Student: The target is mouse Absent in melanoma 2: MESEYREMLLLTGLDHITEEELKRFKYFALTEFQIARSTLDVADRTELADHLIQSAGAACAVTKAINIFQKLNYMHIANALEEKKKEASEETDGGRTGSHQRRFTERSTCCHGAESYKSL

The starting design is a 90-residue minibinder: NMTAREHIDRAIRHFRRRLKEAKKKGKYSKRERRKRLDVLKLLLKGYRKSIDKEIRELRKRDRRKARRLERRMKREFRKIERKIDRLERQ

Folding the sequences together gives this model.
């Protein structure tokens, strides 16, 4: 599950941008994720994928990465990642397990880019 | 903003590089090569979708150029698909 999302970020996403584009991706990752700049600056693509997942969780990391690729106008990658995310979600959910209504829709699994449950 | 032509050219260069890497003897296991080829197919679909939108906008302003670029994209992307299919059989 988590390894499938890590592979998705790498093989479908990060591996298909240049080093210059990767620097731009990292710049937007500072605002979307809770990762120190020094950590991002030295991370290779594999390390970066792991950091993204550890920061936001696997599904949320993919959603935020798609958003970053859209902001950078790398729509071919954003579109490919959307397709892969849809496939993974369908396999994992196995249809209607748990309920008709998905709880993540209500919470937006990615609403906590900067601030999580740390208030008290 | 990248023109439709520039987008097509960039896609072709990218796929040629990735296919050359996937063809390299000993670089990837058969399973790893298959995964990368599957991703390349998906990315090609993504490029097609994106470039089709750009060509549709261009058609409003220059129908002849849009037709030329669409034919070129279809021809070159079909070549890329055939190379992917060939490598999958190896």
């Amino acid at each position: 599950m988590e390894s499938e999302y890590r592979e998705m970020l790498l093989l479908t996403g990060l591996d298909h941008i240049t080093e210059e584009e990767l620097k731009r991706f990292k710049y937007f990752a500072l605002t979307e994720f809770q990762i120190a700049r020094s950590t991002l600056d030295v991370a290779d693509r594999t390390e970066l994928a792991d950091h993204l997942i550890q920061s936001a969780g696997a599904a949320c990391a993919v959603t935020k990465a798609i958003n970053i690729f859209q902001k950078l106008n790398y729509m071919h990658i954003a579109n490919a990642l959307e397709e892969k995310k849809k496939e993974a979600s369908e396999e994992t959910d196995g249809g209607r397990t748990g309920s008709h209504q998905r709880r993540f829709t209500e919470r937006s699994t990615c609403c906590h880019g900067a601030e999580s449950y740390k208030s008290l | 903003n990248m023109t439709a032509r520039e987008h097509i050219d960039r896609a072709i260069r990218h796929f040629r590089r990735r296919l050359k890497e996937a063809k390299k003897k000993g670089k990837y296991s058969k399973r790893e090569r298959r995964k990368r080829l599957d991703v390349l197919k998906l990315l090609l679909k993504g490029y097609r979708k994106s470039i089709d939108k750009e060509i549709r906008e261009l058609r409003k302003r220059d129908r002849r150029k849009a037709r030329r670029l669409e034919r070129r994209m279809k021809r070159e992307f079909r070549k890329i698909e055939r190379k992917i299919d060939r490598l999958e059989r190896q």

Where do they meet?

Tutor: On a helical face of the target that includes Glu7, Leu11, Thr12, His16 and the stretch from Met75 to Glu87. The binder's first helix brings Arg10, His14 and Arg18 to it, and the second brings Lys35, Val39, Leu42, Leu43 and Tyr47. All structures and outcomes here are computational estimates, not measurements. Each round mutates the baseline, the best binder so far.

Student: What do Thr3→Ser, in a loop, and His14→Glu, in the first helix, do together?

Tutor: They are predicted to destabilize the complex. Binder His14 hydrogen-bonds to and rests against target His16, while Thr3 has no lasting contact. The mutant has no reliable docked arrangement. Losing the ring is a plausible cause, but the mutations aren't tested separately.

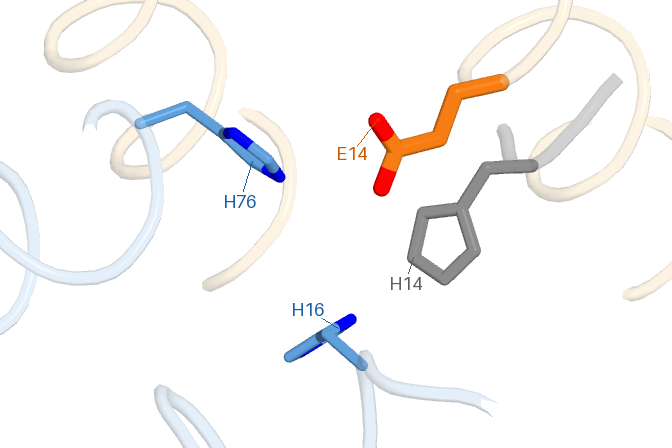
Binder His14→Glu near target His16 and His76, with the old side chain gray, the new one orange and target residues blue. The close-ups each come from a single predicted structure, whose polar contacts are dashed; the text goes by what most predictions agree on, which may be fewer bonds.

Student: How about His7→Met and Arg18→Glu in the first helix, with Arg59→Lys in the second?

Tutor: The set is predicted to be neutral, so the baseline stays. Binder position 18 trades a hydrogen bond to the backbone of target Asp15 for contact with target His16. Position 7 stops grazing target His76, and position 59 has no steady partner either way.

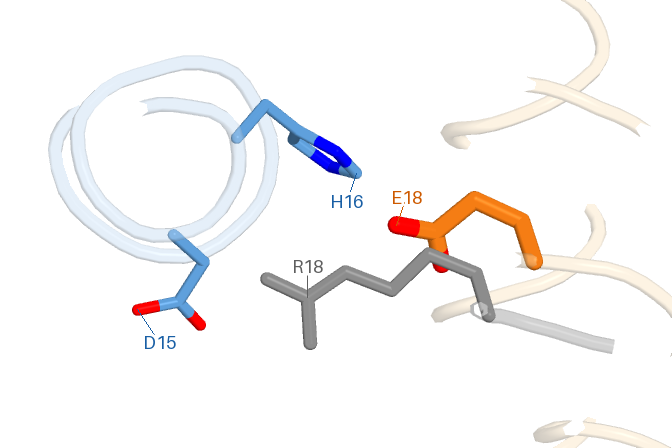
Binder Arg18→Glu with target Asp15 and His16.

Student: And Asp38→Glu, in the second helix?

Tutor: It is predicted to be tolerated, without gain, and isn't kept. Binder Asp38 has no stable contact. The longer glutamate forms a salt bridge with target Lys84 but also nears target Glu87, so attraction and repulsion may cancel.

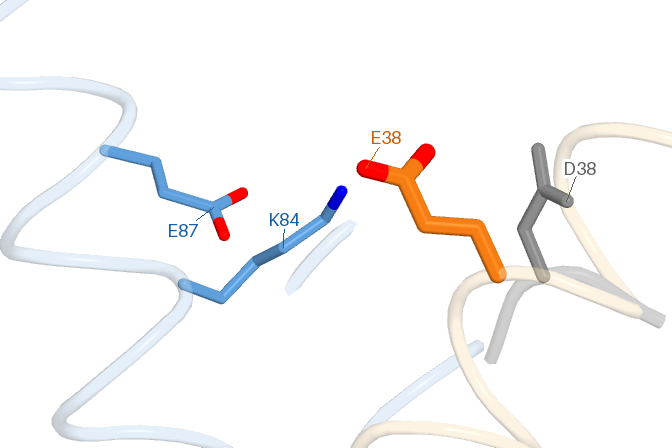
Binder Asp38→Glu with target Lys84 and Glu87.

Student: What about its neighbor, Val39→Gln?

Tutor: Predicted affinity is far lower. Binder Val39 nestles against target Leu11, Thr12 and His16, whereas the glutamine version finds no convincing placement. A longer, polar side chain probably fits poorly where a compact hydrocarbon sits.

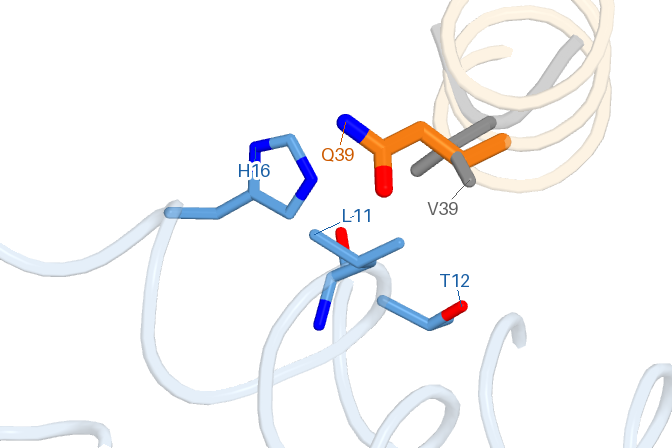
Binder Val39→Gln with target Leu11, Thr12 and His16.

Student: What comes of His14→Phe with Arg48→Glu?

Tutor: This pair is predicted to stabilize the complex, and it becomes the baseline. Binder Phe14 gives up the hydrogen bond to target His16 but still lies against it. Binder Arg18 shifts its hydrogen bond from target Asp15 to His16, and binder Lys49 now meets target Asn79. Position 48, in the second helix, has no steady contact before or after. The nonpolar ring may help, though we can't assign it the credit.

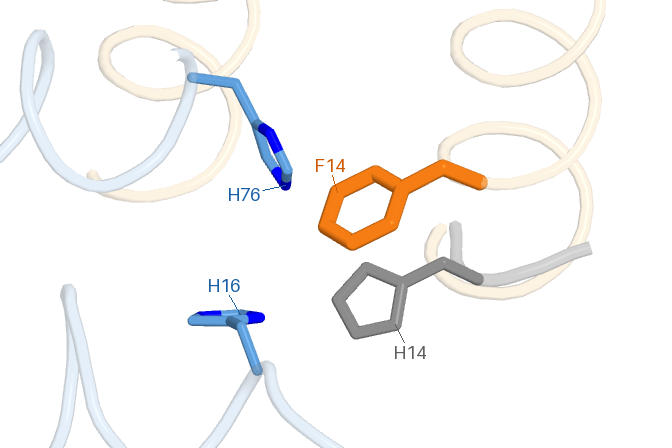
Binder His14→Phe with target His16 and His76.

Student: Suppose we make Lys35→Gln.

Tutor: That is predicted to be severely damaging. Binder Lys35 forms a salt bridge with target Glu7, which uncharged glutamine cannot do, and no trustworthy complex emerges. The charge pair seems to help anchor the second helix.

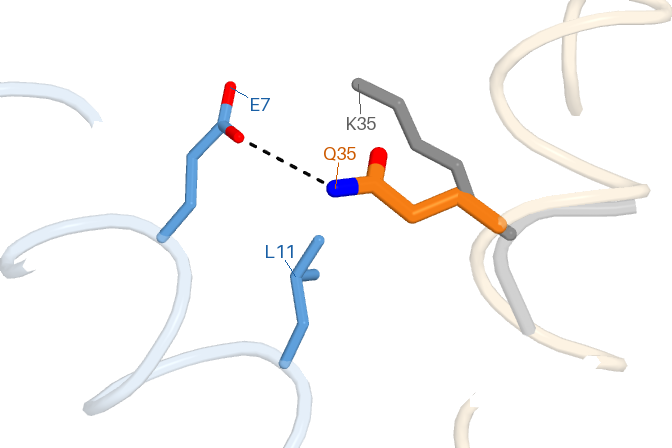
Binder Lys35→Gln with target Glu7 and Leu11.

Student: Further along that helix, what does Tyr47→His do?

Tutor: It is predicted to destabilize the complex greatly. Binder Tyr47 leans on target His76 and hydrogen-bonds to it, but with histidine the docking is uncertain. The smaller, more polar ring may cover that spot less well.

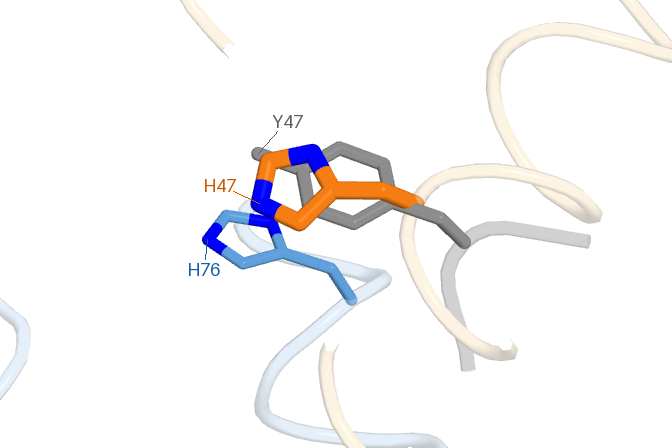
Binder Tyr47→His with target His76.

Student: And Leu42→Ile together with Leu43→Phe?

Tutor: Predicted affinity falls sharply. Binder Leu42 touches target Ala80, Glu83 and Lys84, while isoleucine reaches only Ala80. Binder Phe43 keeps leucine's target partners, His16, His76, Ile77 and Ala80. However, binder Val39 loses target Leu11 and His16, and binder Gly46 loses a backbone hydrogen bond to target Asn79. Altered branching, added bulk or both may unseat the helix.

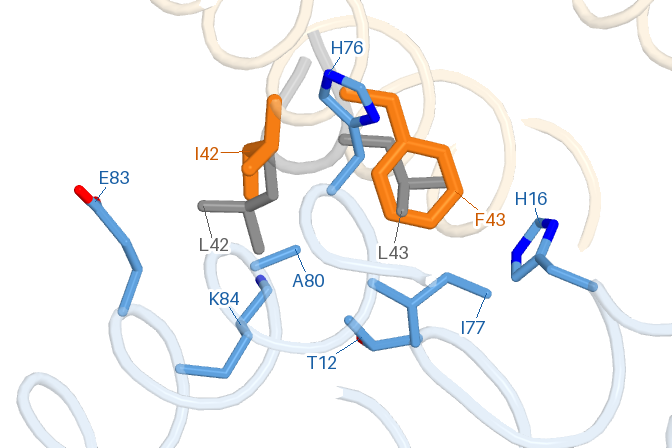
Binder Leu42→Ile and Leu43→Phe with target Thr12, His16, His76, Ile77, Ala80, Glu83 and Lys84.

Student: How does Lys49→Ser fare?

Tutor: It is predicted to be highly deleterious. Binder Lys49 lies along target Asn79, which the short serine only brushes, so reach probably matters. A new salt bridge between binder Arg36 and target Asp15 doesn't compensate.

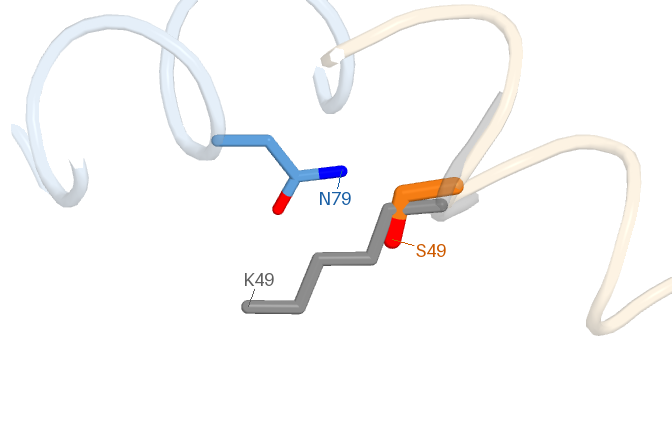
Binder Lys49→Ser with target Asn79.

Student: What about Tyr47→Phe?

Tutor: This is predicted to be beneficial, and it joins the baseline. Removing the hydroxyl costs the hydrogen bond to target His76, but the ring stays against it, and binder Phe14 now touches that histidine too. Considering the histidine variant as well, a six-membered aromatic ring seems to matter more than hydrogen bonding.

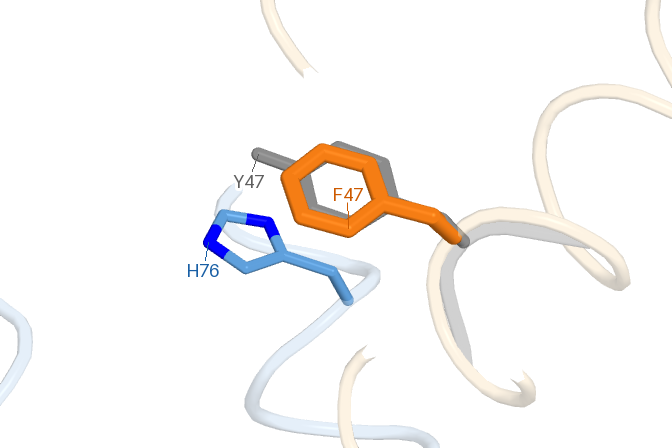
Binder Tyr47→Phe with target His76.

Student: What does Asp38→Glu do on this baseline?

Tutor: Here it is predicted to be very damaging. Neither residue holds a steady target contact, so the earlier salt bridge is absent, but the contacts don't explain so large a drop. A mutation's predicted effect can change with its background.

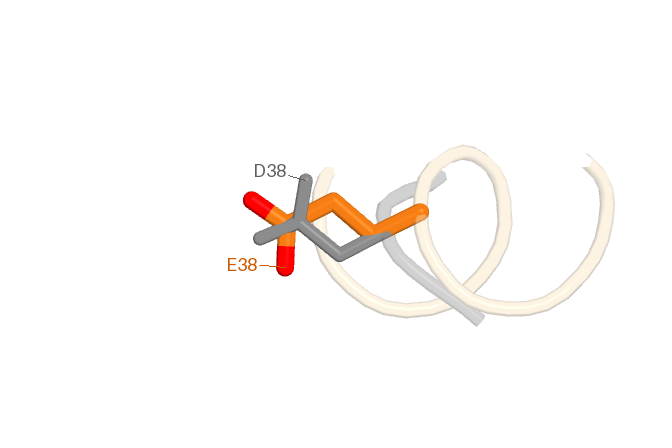
Binder Asp38→Glu, with no target residue close enough to draw.

Student: And Lys35→Tyr?

Tutor: Predicted affinity is lower. The tyrosine rests on target Glu7 and Leu11 but cannot replace the salt bridge. Binder Val39 also loses target Leu11, and binder Lys49 loses target Asn79. The ring's packing may be why it costs less than glutamine, but both results point to a positive charge here.

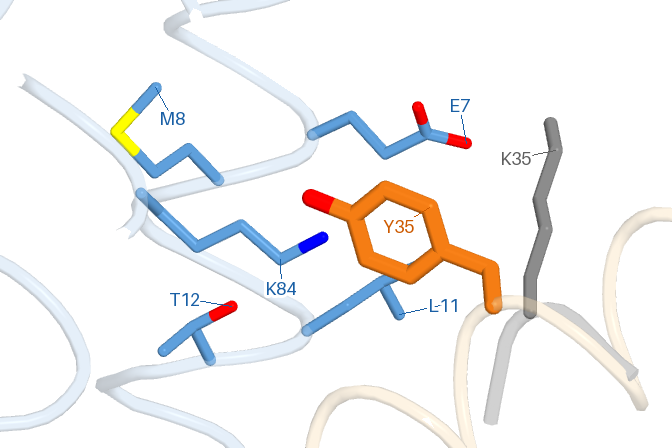
Binder Lys35→Tyr with target Glu7, Met8, Leu11, Thr12 and Lys84.

Student: What happens with Phe14→Ser and Phe47→Thr?

Tutor: They are predicted to destabilize the complex severely. Binder Phe14 covers target His16 and His76, and Phe47 also covers His76. With small polar residues instead, no dependable binding arrangement appears. Lost ring packing is the likely reason, though each position's share is unknown.

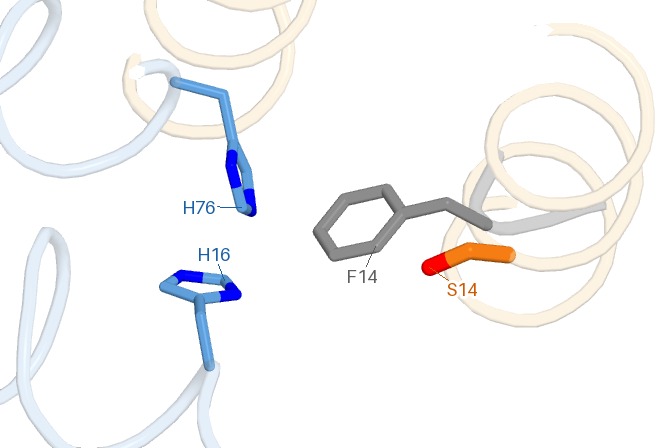
Binder Phe14→Ser with target His16 and His76.

Student: How about Lys45→Arg, in the second helix?

Tutor: It is predicted to be deleterious. Neither side chain engages the target consistently. Binder Arg18 gains packing with target His16, and binder Ser50 with target Met75, while binder Lys49 leaves target Asn79. That loss may contribute, but the cause is unclear.

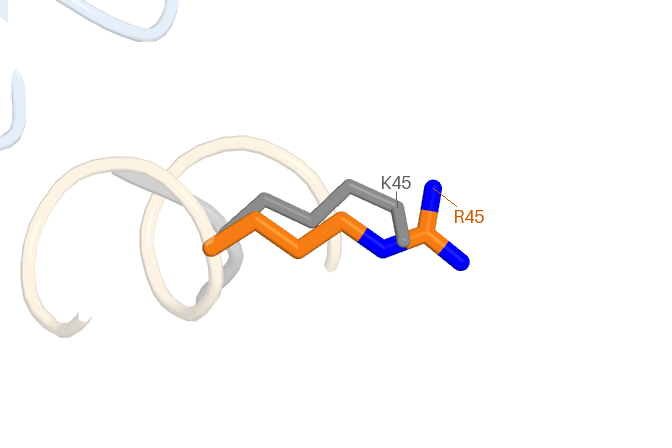
Binder Lys45→Arg, with no target residue near enough to show.

Student: And Lys45→Arg combined with Asp52→Arg and Lys53→Glu, along the same helix?

Tutor: The combination is predicted to be advantageous, and all three enter the baseline. Unlike the lysine, binder Arg45 now lies against target Glu83 and forms a salt bridge with it. Positions 52 and 53 have no lasting target contact before or after. Since arginine alone is predicted to hurt, one or both may act indirectly, perhaps by changing the charges around it.

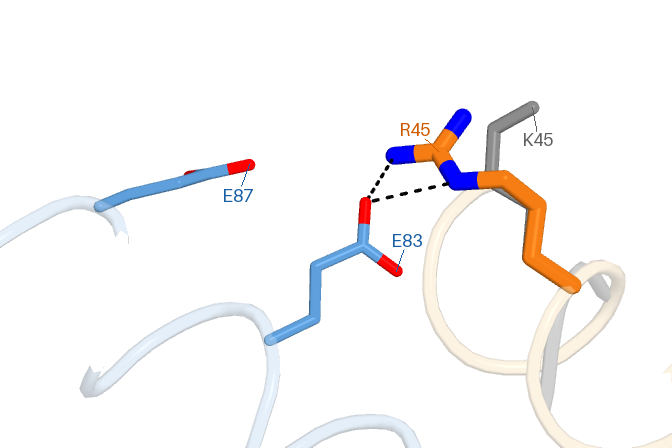
Binder Lys45→Arg with target Glu83 and Glu87.

Student: In the first helix, what does Arg10→Glu do?

Tutor: Predicted affinity is essentially unchanged, and the baseline stands. Binder Arg10 forms a salt bridge with target Glu21 in the starting design, but has no steady partner in this baseline. Nor does glutamate, which may be why reversing the charge matters little.

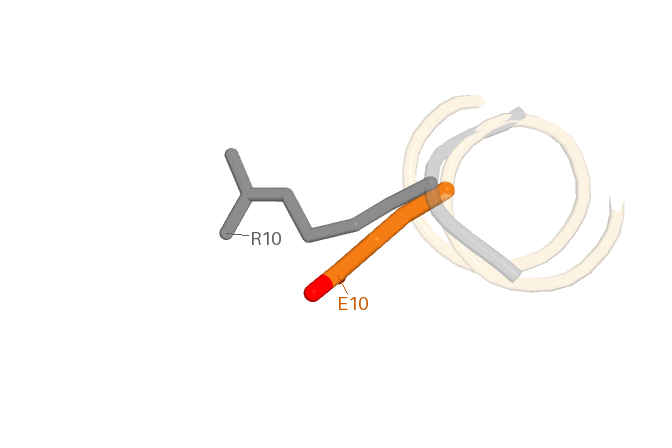
Binder Arg10→Glu, with no target residue within drawing range.

Student: And Leu19→Phe, in the same helix?

Tutor: It is predicted to be neutral and isn't adopted. Neither side chain makes a sustained target contact, so the ring apparently adds nothing to the interface.

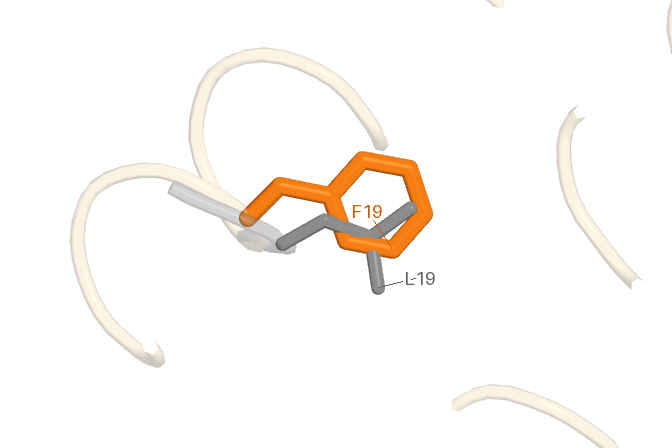
Binder Leu19→Phe, with no target residue close enough to appear.

Student: Which design is best overall?

Tutor: The one carrying His14→Phe, Lys45→Arg, Tyr47→Phe, Arg48→Glu, Asp52→Arg and Lys53→Glu. Its interface is confidently modelled, and its predicted affinity is far higher than at the start. Its sequence is: NMTAREHIDRAIRFFRRRLKEAKKKGKYSKRERRKRLDVLKLLLRGFEKSIREEIRELRKRDRRKARRLERRMKREFRKIERKIDRLERQ

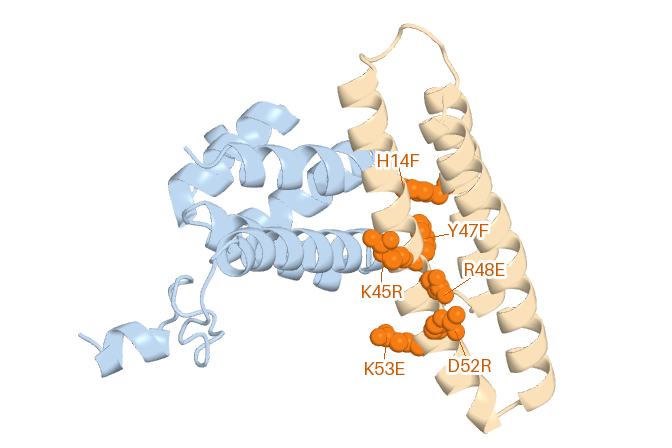
The whole final complex, with the target pale blue, the binder pale orange and side chains that differ from the start as orange spheres.

Student: So what does this target want from a binder?

Tutor: The predictions favor a nonpolar center: binder Val39 against target Leu11, Thr12 and His16, binder Leu42 and Leu43 around target Ala80, and phenylalanines at binder positions 14 and 47 over target His16 and His76.

Around that center, they favor long, positive side chains: binder Lys35 for target Glu7, binder Lys49 along target Asn79, and binder Arg45 for target Glu83, the last only alongside the mutations at 52 and 53. Binder Arg18 and the Gly46 backbone add hydrogen bonds to target His16 and Asn79, respectively.

They argue against polar replacements at binder position 39, small polar residues in place of the rings, reshaping both leucines together, removing the charge at 35, shortening 49, and glutamate at 38 once the phenylalanines are in place.